Interviewer: The target is a DinB family protein from Streptomyces: MSRTFERPPLLADERTSLTGWLELQRKILRWKCDGLSEEDARRSVVPTSPLMTMAGLLVHARWTEHTWLDVVFLGGDSTPNPAFDESAPEDADWSTDGVTLAQVLADYEAQCVHSDEIIAAASLDDVARHPDFPRNRANLRWILTHLIEETGRHAGHADIVRELIDGAKGYY

The starting nanobody, numbered sequentially along its chain, is: QVQLQESGGGLVQAGGSLRLSCAASGNTRGIDLMGWYRQAPGKEREFVAGIWFGDTYYADSVKGRFTISRDNAKNTVYLQMNSLKPEDTAVYYCAALKDWNMREYWGQGTQVTVSS

Structure prediction before any mutation:
């Protein structure tokens, strides 16, 4: 019948285009978890990337937004973001230990709402407040473009992982 | 896992030169930035020089006097410091960044002291 999600308008200003494309990627990524059991959401189906599970992709996507908006753009405290924890494994921002799929989805949605508050309060030309080079050279426009790129790339990974789990195919 | 080891610090007279080295070991794949920061007593750490994807970057205070270079085969960066001034006195730290996981790795630091 209709498309699962709407694209941003073809003729739109830059802010509407950037935020609309990001929201589309977020929705696709969340949608790829629909109908999965806890067990299947945690299945490792890519032998060379064992933490790239459906739940792991959502955990990573949450922390990627937190990294670029809370820590880099705002210059805020990195705790408890595992990407900045030197004592943790380098892939700790993929870990689903101790959390359910429902909690993973809730945490991702909460981060997306918070991210949108940060984005709405700033100009696309505002420069990140992170104290260290090279992060303090990015503006919000660059950060949004990067989040679109990374969330979309991981949505593509989710397509493959979901197909390997239960054969489900589909494009939004 | 990444360990960074600085060497080459010491005492030098103003106008002199030093060459710092930083060797990276451990899981070094995916290091996108390597560089140097410095911290004088009672001051904030400041960026000195860095290499990011082969391009070099310098703080304004050292431009023209310091040169950063990298030996990829040894996972080592060098900081050639010429025309040293007393205000260059600081502990110099090597840093590495893996962009894809935002991990920062830091060395223990090496003291540089420039006497008048």
């Amino acid at each position: 019948m209709s498309r699962t999600f709407e694209r941003p308008p073809l003729l739109a200003d830059e802010r509407t285009s950037l935020t609309g494309w990001l929201e589309l990627q977020r929705k696709i990524l969340r949608w790829k978890c629909d109908g999965l059991s806890e067990e299947d959401a945690r299945r490792s189906v890519v032998p060379t990337s064992p933490l790239m599970t459906m739940a792991g992709l959502l955990v990573h996507a949450r922390w990627t937004e937190h990294t670029w908006l809370d820590v880099v753009f705002l210059g805020g405290d990195s705790t408890p973001n595992p990407a900045f924890d030197e004592s943790a494994p380098e892939d700790a921002d993929w870990s689903t230990d101790g959390v359910t799929l429902a909690q993973v989805l809730a945490d991702y949605e909460a981060q997306c709402v918070h991210s949108d508050e940060i984005i709405a309060a700033a100009s696309l030309d505002d420069v990140a407040r992170h104290p260290d080079f090279p992060r303090n050279r990015a503006n919000l426009r660059w950060i949004l473009t990067h989040l679109i790129e990374e969330t979309g790339r991981h949505a593509g990974h989710a397509d493959i992982v979901r197909e390997l789990i239960d054969g489900a195919k589909g494009y939004y | 896992q990444v360990q960074l080891q600085e060497s080459g610090g010491g005492l030098v007279q103003a106008g002199g030169s030093l060459r710092l080295s930083c060797a990276a070991s451990g899981n070094t794949r995916g290091i996108d930035l390597m560089g140097w920061y410095r911290q004088a007593p009672g001051k904030e750490r400041e960026f000195v020089a860095g290499i990011w994807f082969g391009d070099t970057y310098y703080a304004d205070s050292v431009k023209g006097r310091f040169t950063i270079s990298r030996d990829n085969a040894k996972n080592t960066v060098y900081l050639q410091m010429n025309s040293l001034k007393p205000e260059d006195t600081a502990v110099y730290y090597c840093a590495a960044l893996k962009d894809w996981n935002m991990r920062e790795y830091w060395g223990q630091g090496t003291q540089v002291t420039v006497s008048s």

Designer: Every structure and binding effect discussed here is computed, not measured.

Interviewer: What does M102F, in the binder's CDR3, do?

Designer: It leaves predicted binding about the same. Methionine lies against target T67, F84 and R135, while phenylalanine keeps T67 and trades the others for W68, apparently an even exchange. The starting design remains the incumbent.

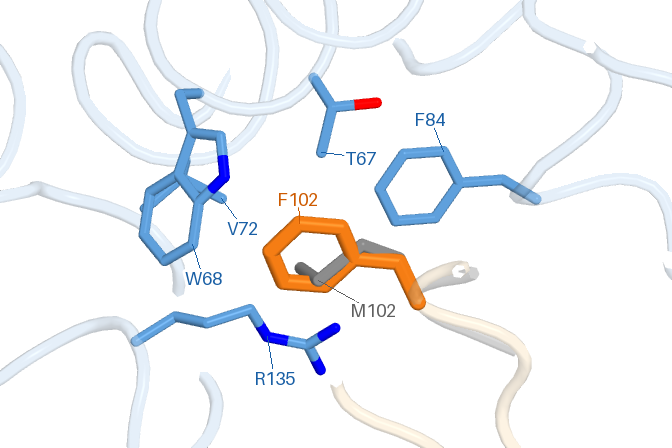
M102F beside target T67, W68, F84 and R135, with the old side chain gray, the new one orange and target residues blue. Only one of the repeated predictions is pictured each time, with dashes for its possible hydrogen bonds; the description keeps to bonds found in a majority of the models.

Interviewer: And K98A, in the same loop?

Designer: It is predicted to weaken binding. The lysine forms a salt bridge with target E90, which alanine cannot do. The variant has no reliable placement, so blaming the lost charge pair is an inference.

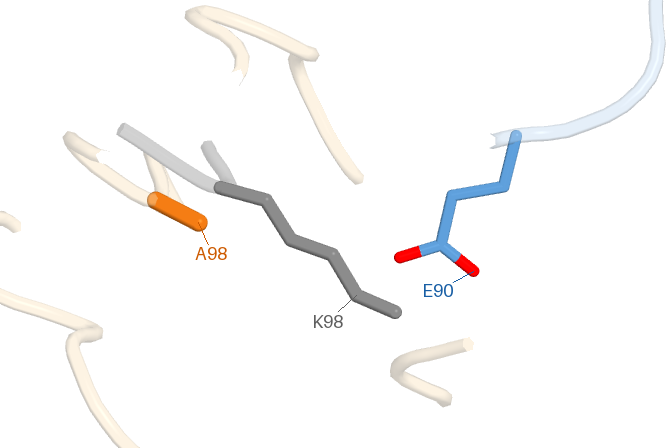
K98A beside target E90.

Interviewer: What about W52Y, in CDR2?

Designer: That is predicted to improve binding. Tryptophan makes no consistent contact, whereas tyrosine rests against target F133 and P134. The smaller ring probably fits this nonpolar patch more easily. W52Y is carried forward.

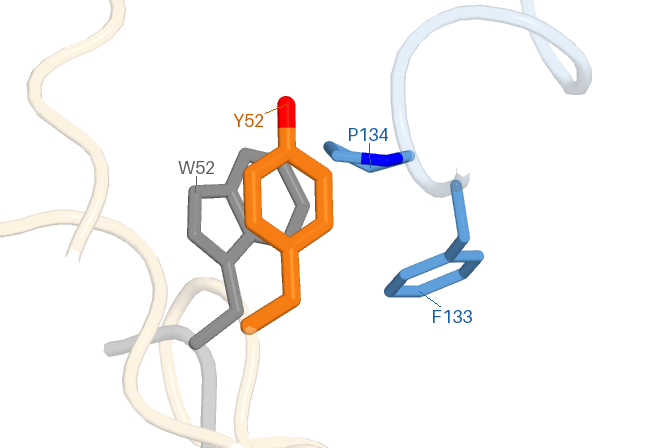
W52Y beside target F133 and P134.

Interviewer: How does L97A+M102P+E104L, all in CDR3, compare?

Designer: It ties with the incumbent in silico and is not kept. Alanine gives up target P134 and R135. Proline exchanges target W68 for A83 and accepts a backbone hydrogen bond from R135. L104 removes a negative charge near target D132 but sacrifices a salt bridge to R135. Gains and losses may cancel.

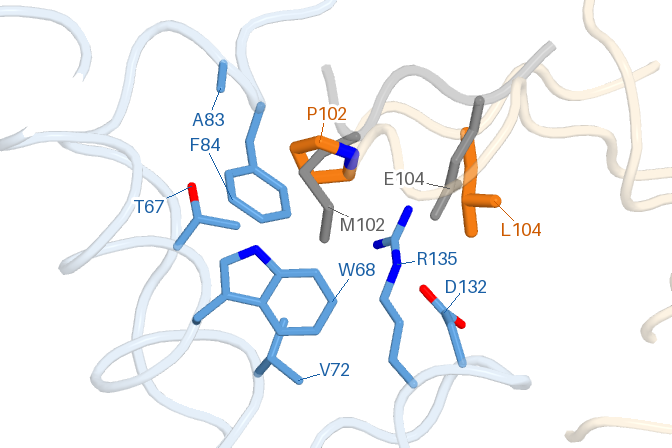
M102P+E104L with target T67, A83, F84, D132 and R135.

Interviewer: What happens with L33I+Y52N+Y57Q+Y105R?

Designer: It is less likely to bind, by the model. In the incumbent, L33 in CDR1 joins Y52 and Y57 in CDR2 around target F133, while Y105 in CDR3 hydrogen-bonds to target E90. Swapping rings for polar amides may undo that cluster, but there is no dependable structure, and no replacement is isolated.

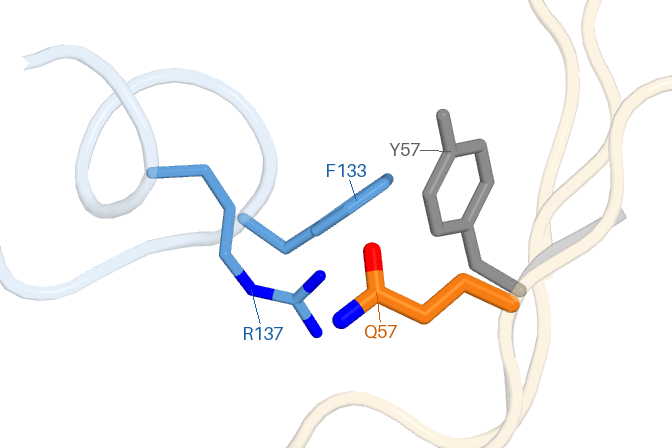
Y57Q near target F133 and R137, with the variant overlaid on the earlier design's pose.

Interviewer: And Y52Q+N101D+R103H+Y105R?

Designer: It is predicted to bind far worse. The incumbent's R103 hydrogen-bonds to the target backbone at A83, A88 and P89, a span histidine is probably too short to cover. N101D may also bring negative charge near target E90, and both replaced tyrosines had contacts to lose. These remain guesses, since the variant's position is uncertain.

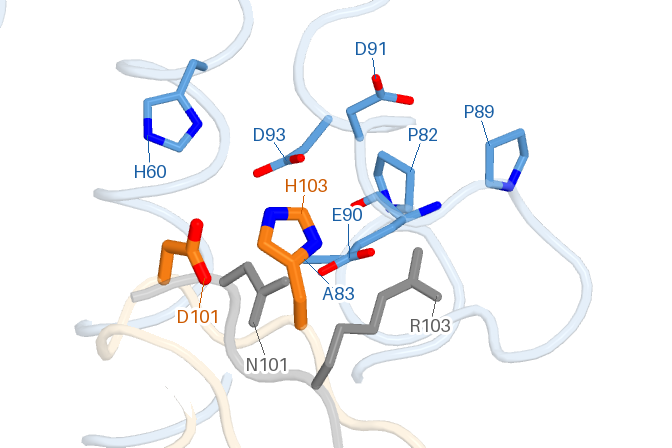
R103H+N101D with target P82, A83, P89 and E90.

Interviewer: What comes of L33A+N101T+M102P?

Designer: This combination is predicted to strengthen binding. A33 touches target P134 where leucine touched F133. T101, like asparagine, only grazes target A83 and E90. P102 sits against target T67, A83 and F84, with a backbone hydrogen bond to R135, and binder W100 now meets target E90. Proline may steady the loop, though the credit belongs to the set. All three enter the incumbent.

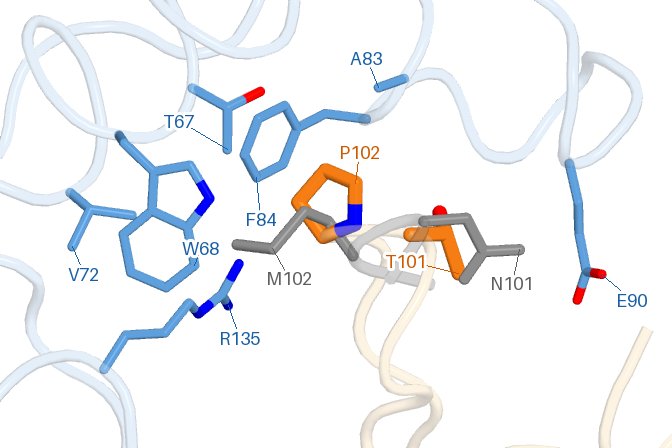
M102P+N101T with target T67, A83, F84, E90 and R135.

Interviewer: What does D99E do in CDR3?

Designer: Predicted binding is essentially unchanged, so the incumbent stays. The charge is conserved, and neither residue holds a lasting contact with the target.

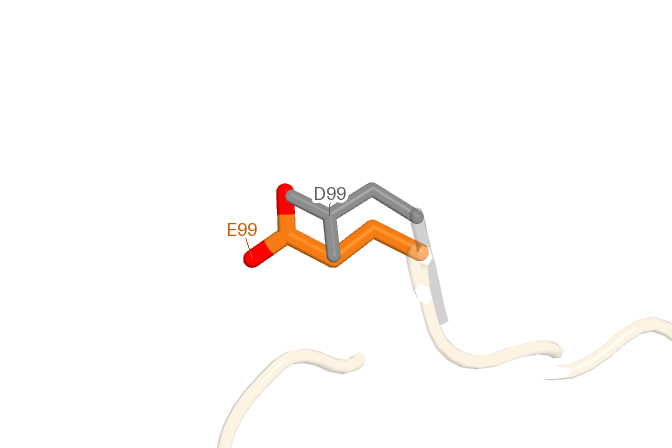
D99E, with no target residue close enough to draw.

Interviewer: How about Y57W+P102I+Y105R?

Designer: It underperforms in silico. W57 retains target F133 and R137, I102 keeps most of proline's partners, and R105 forms a salt bridge with target E90. However, binder K98 loses its own bridge to that glutamate, and binder W100 shifts to target W68, P134 and R135. The arginine may compete with the lysine, but this round cannot separate the causes.

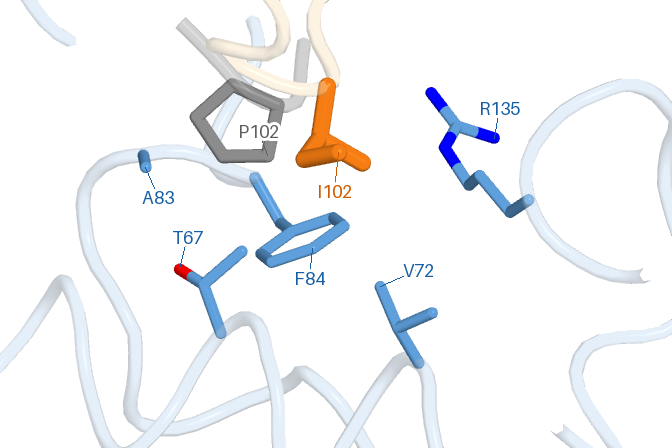
P102I with target T67, A83, F84 and R135.

Interviewer: And Y57K alone?

Designer: It is predicted to impair binding severely. Tyrosine lies against target F133 and R137, while lysine keeps only F133. An aromatic face suits both phenylalanine and arginine, whereas a positive charge may repel the arginine. A new salt bridge from binder D55 to target R137 evidently fails to compensate.

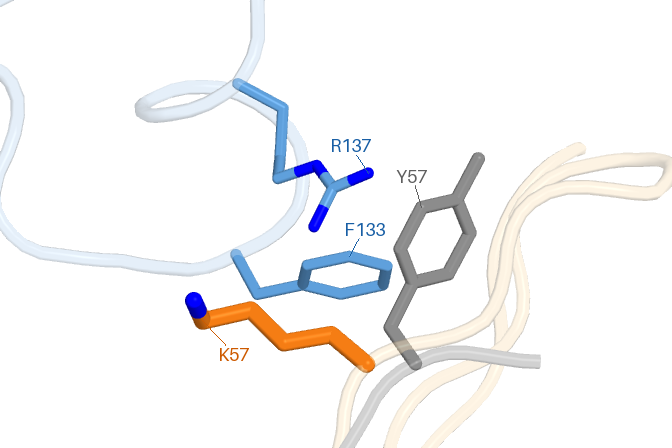
Y57K beside target F133 and R137.

Interviewer: What about the charge reversal E104K?

Designer: The model makes it less likely to bind. Glutamate pairs with target R135 despite sitting near the like charge of D132. Lysine pairs with target D132 instead and hydrogen-bonds to the F133 backbone. Meanwhile binder Y37 loses its bond to that backbone, Y52 leaves target F133, and K98 loses its bridge to target E90. The disturbance seems to outweigh the new pairing.

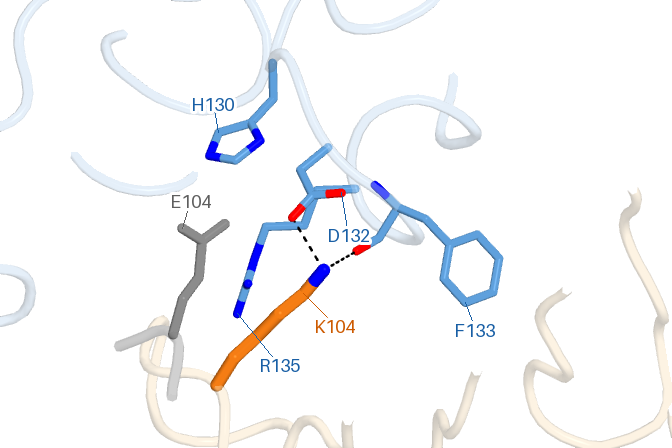
E104K with target D132, F133 and R135.

Interviewer: How does G50R+R103E+Y105L fare?

Designer: It underperforms by a wide margin in silico, with no trustworthy pose. Glutamate's side chain cannot donate the hydrogen bonds that R103 gives the target backbone, and leucine lacks the hydroxyl for target E90. In CDR2, arginine might also crowd target F133, which G50 just brushes.

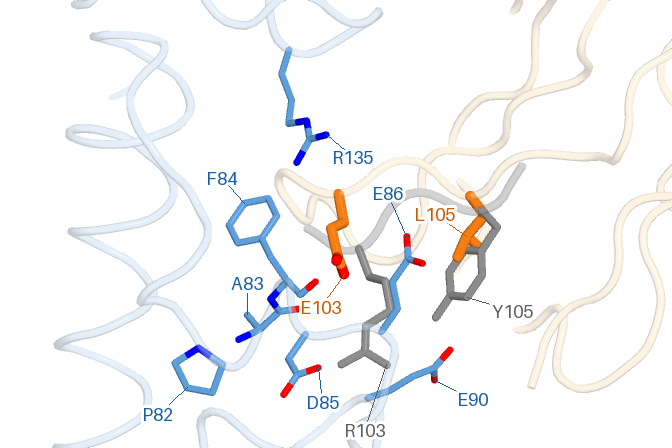
R103E+Y105L near target A83, D85 and E90, with the variant overlaid on the earlier design's pose.

Interviewer: And Y52D+K98Y+Y105K?

Designer: Binding is predicted to weaken greatly. D52 loses tyrosine's hold on target F133 and P134. Y98 only skims target R135, and K105 takes over the salt bridge to target E90. Relocating that bridge seems insufficient, perhaps because aspartate is so poorly matched to the nonpolar patch.

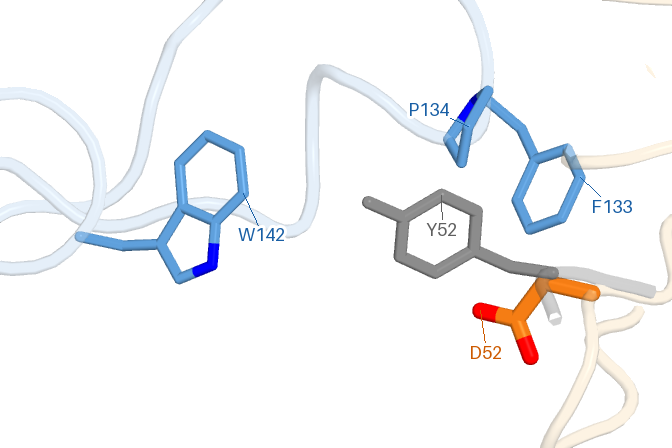
Y52D with target F133, P134 and W142.

Interviewer: What does W100R+R103L+Y105N give?

Designer: A design far less likely to bind, by the model. L103 touches target F84 and E86, but arginine's hydrogen bonds to the backbone are gone. Binder positions 100 and 105 both let go of target E90, and K98 loses its salt bridge. Nonpolar contact appears a poor substitute for this polar network.

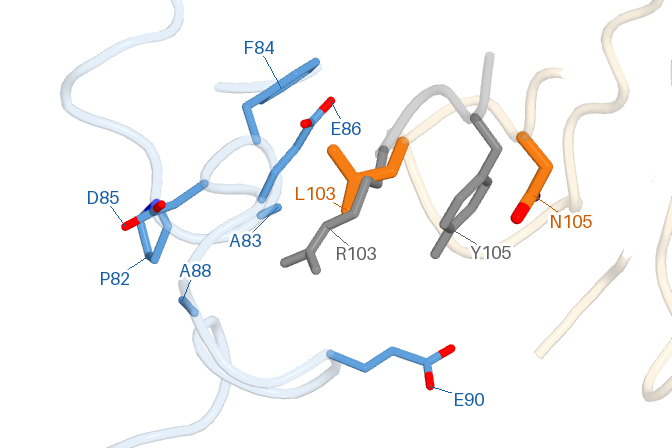
R103L+Y105N with target A83, F84, E86 and E90.

Interviewer: What about G50Q+Y52R+Y57W+Y105G?

Designer: It is predicted to bind much worse. Three replacements alter the surroundings of target F133, and glycine removes the side chain that bonds to target E90. The model cannot settle on a placement, so contacts cannot identify the cause.

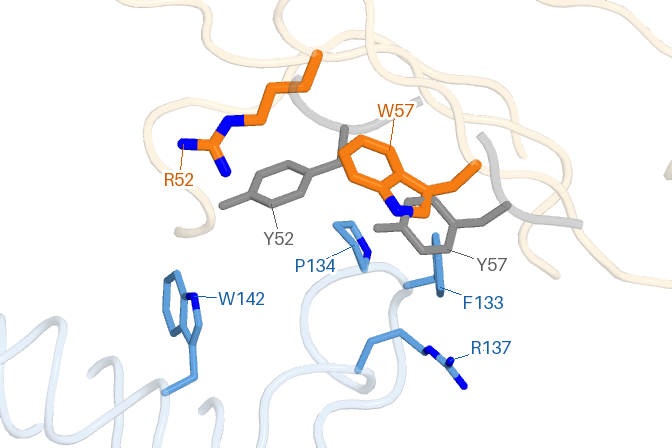
Y57W+Y52R with target F133, P134 and R137.

Interviewer: And Y57F+L97A+T101S?

Designer: That set is predicted to impair binding. F57 keeps target F133 but loses R137, A97 has only glancing contact with target P134 and R135, and binder W100 leaves target E90. S101 does gain a backbone hydrogen bond to target R135. Losing R137 echoes Y57K and suggests that tyrosine's hydroxyl helps, although Y57F is not isolated.

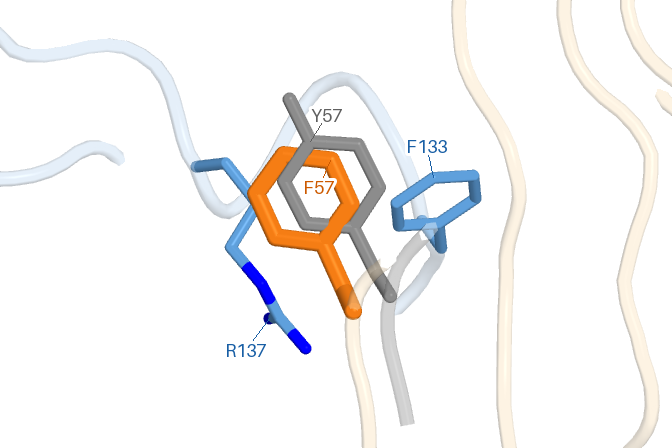
Y57F beside target F133 and R137.

Interviewer: How does G54D+L97A+D99E+E104L compare?

Designer: It outperforms the incumbent in silico, and all four replacements are kept. L104 lies against target D132 without glutamate's like charge, giving up the R135 salt bridge. A97 retains target P134. The backbones of binder E99 and T101 now hydrogen-bond to target R135 as P102's bond disappears, and binder W100 hydrogen-bonds to target E90. D54, in CDR2, makes no stable contact. The three CDR3 replacements appeared earlier without a gain, so the benefit may depend on their context or on G54D.

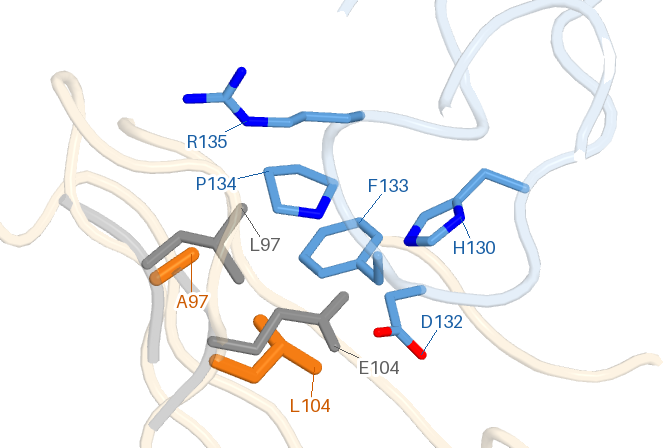
E104L+L97A with target D132, F133, P134 and R135.

Interviewer: Which design is best overall?

Designer: This one, predicted to bind far better than the start. It carries L33A+W52Y+G54D+L97A+D99E+N101T+M102P+E104L and has a confidently modelled interface: QVQLQESGGGLVQAGGSLRLSCAASGNTRGIDAMGWYRQAPGKEREFVAGIYFDDTYYADSVKGRFTISRDNAKNTVYLQMNSLKPEDTAVYYCAAAKEWTPRLYWGQGTQVTVSS

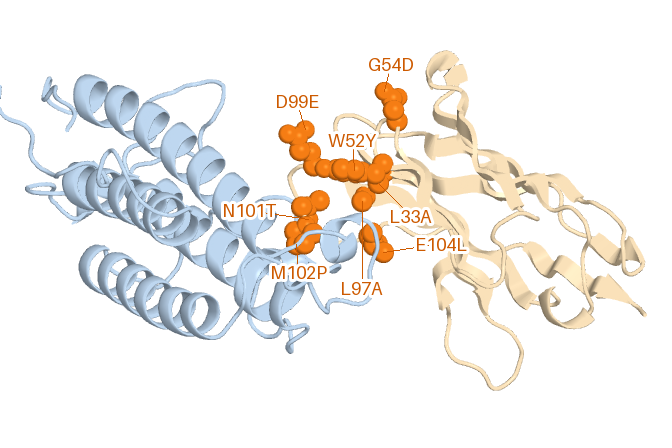
The whole final complex, with the target pale blue, the binder pale orange and side chains that differ from the start as orange spheres.

Interviewer: So what does this target want from a binder?

Designer: The predictions favor aromatic cover for target F133, P134 and R137. Single replacements support tyrosine at binder positions 52 and 57, and framework Y37 and F47 also engage target F133.

In CDR3, they favor lysine at 98 to pair with target E90, arginine at 103 to hydrogen-bond along the target backbone between P82 and P89, and W100 and Y105 as further donors to target E90. Proline at 102 fits against target T67, A83 and F84, the neighboring binder backbone holds target R135, and uncharged leucine at 104 suits the spot beside target D132. Apart from K98, these preferences rest on combined replacements.

They disfavor lysine at binder position 57 or 104, alanine at 98, and combinations that replace R103 or strip away the interface tyrosines. A new salt bridge is no assurance of better predicted binding when existing contacts are lost along the way.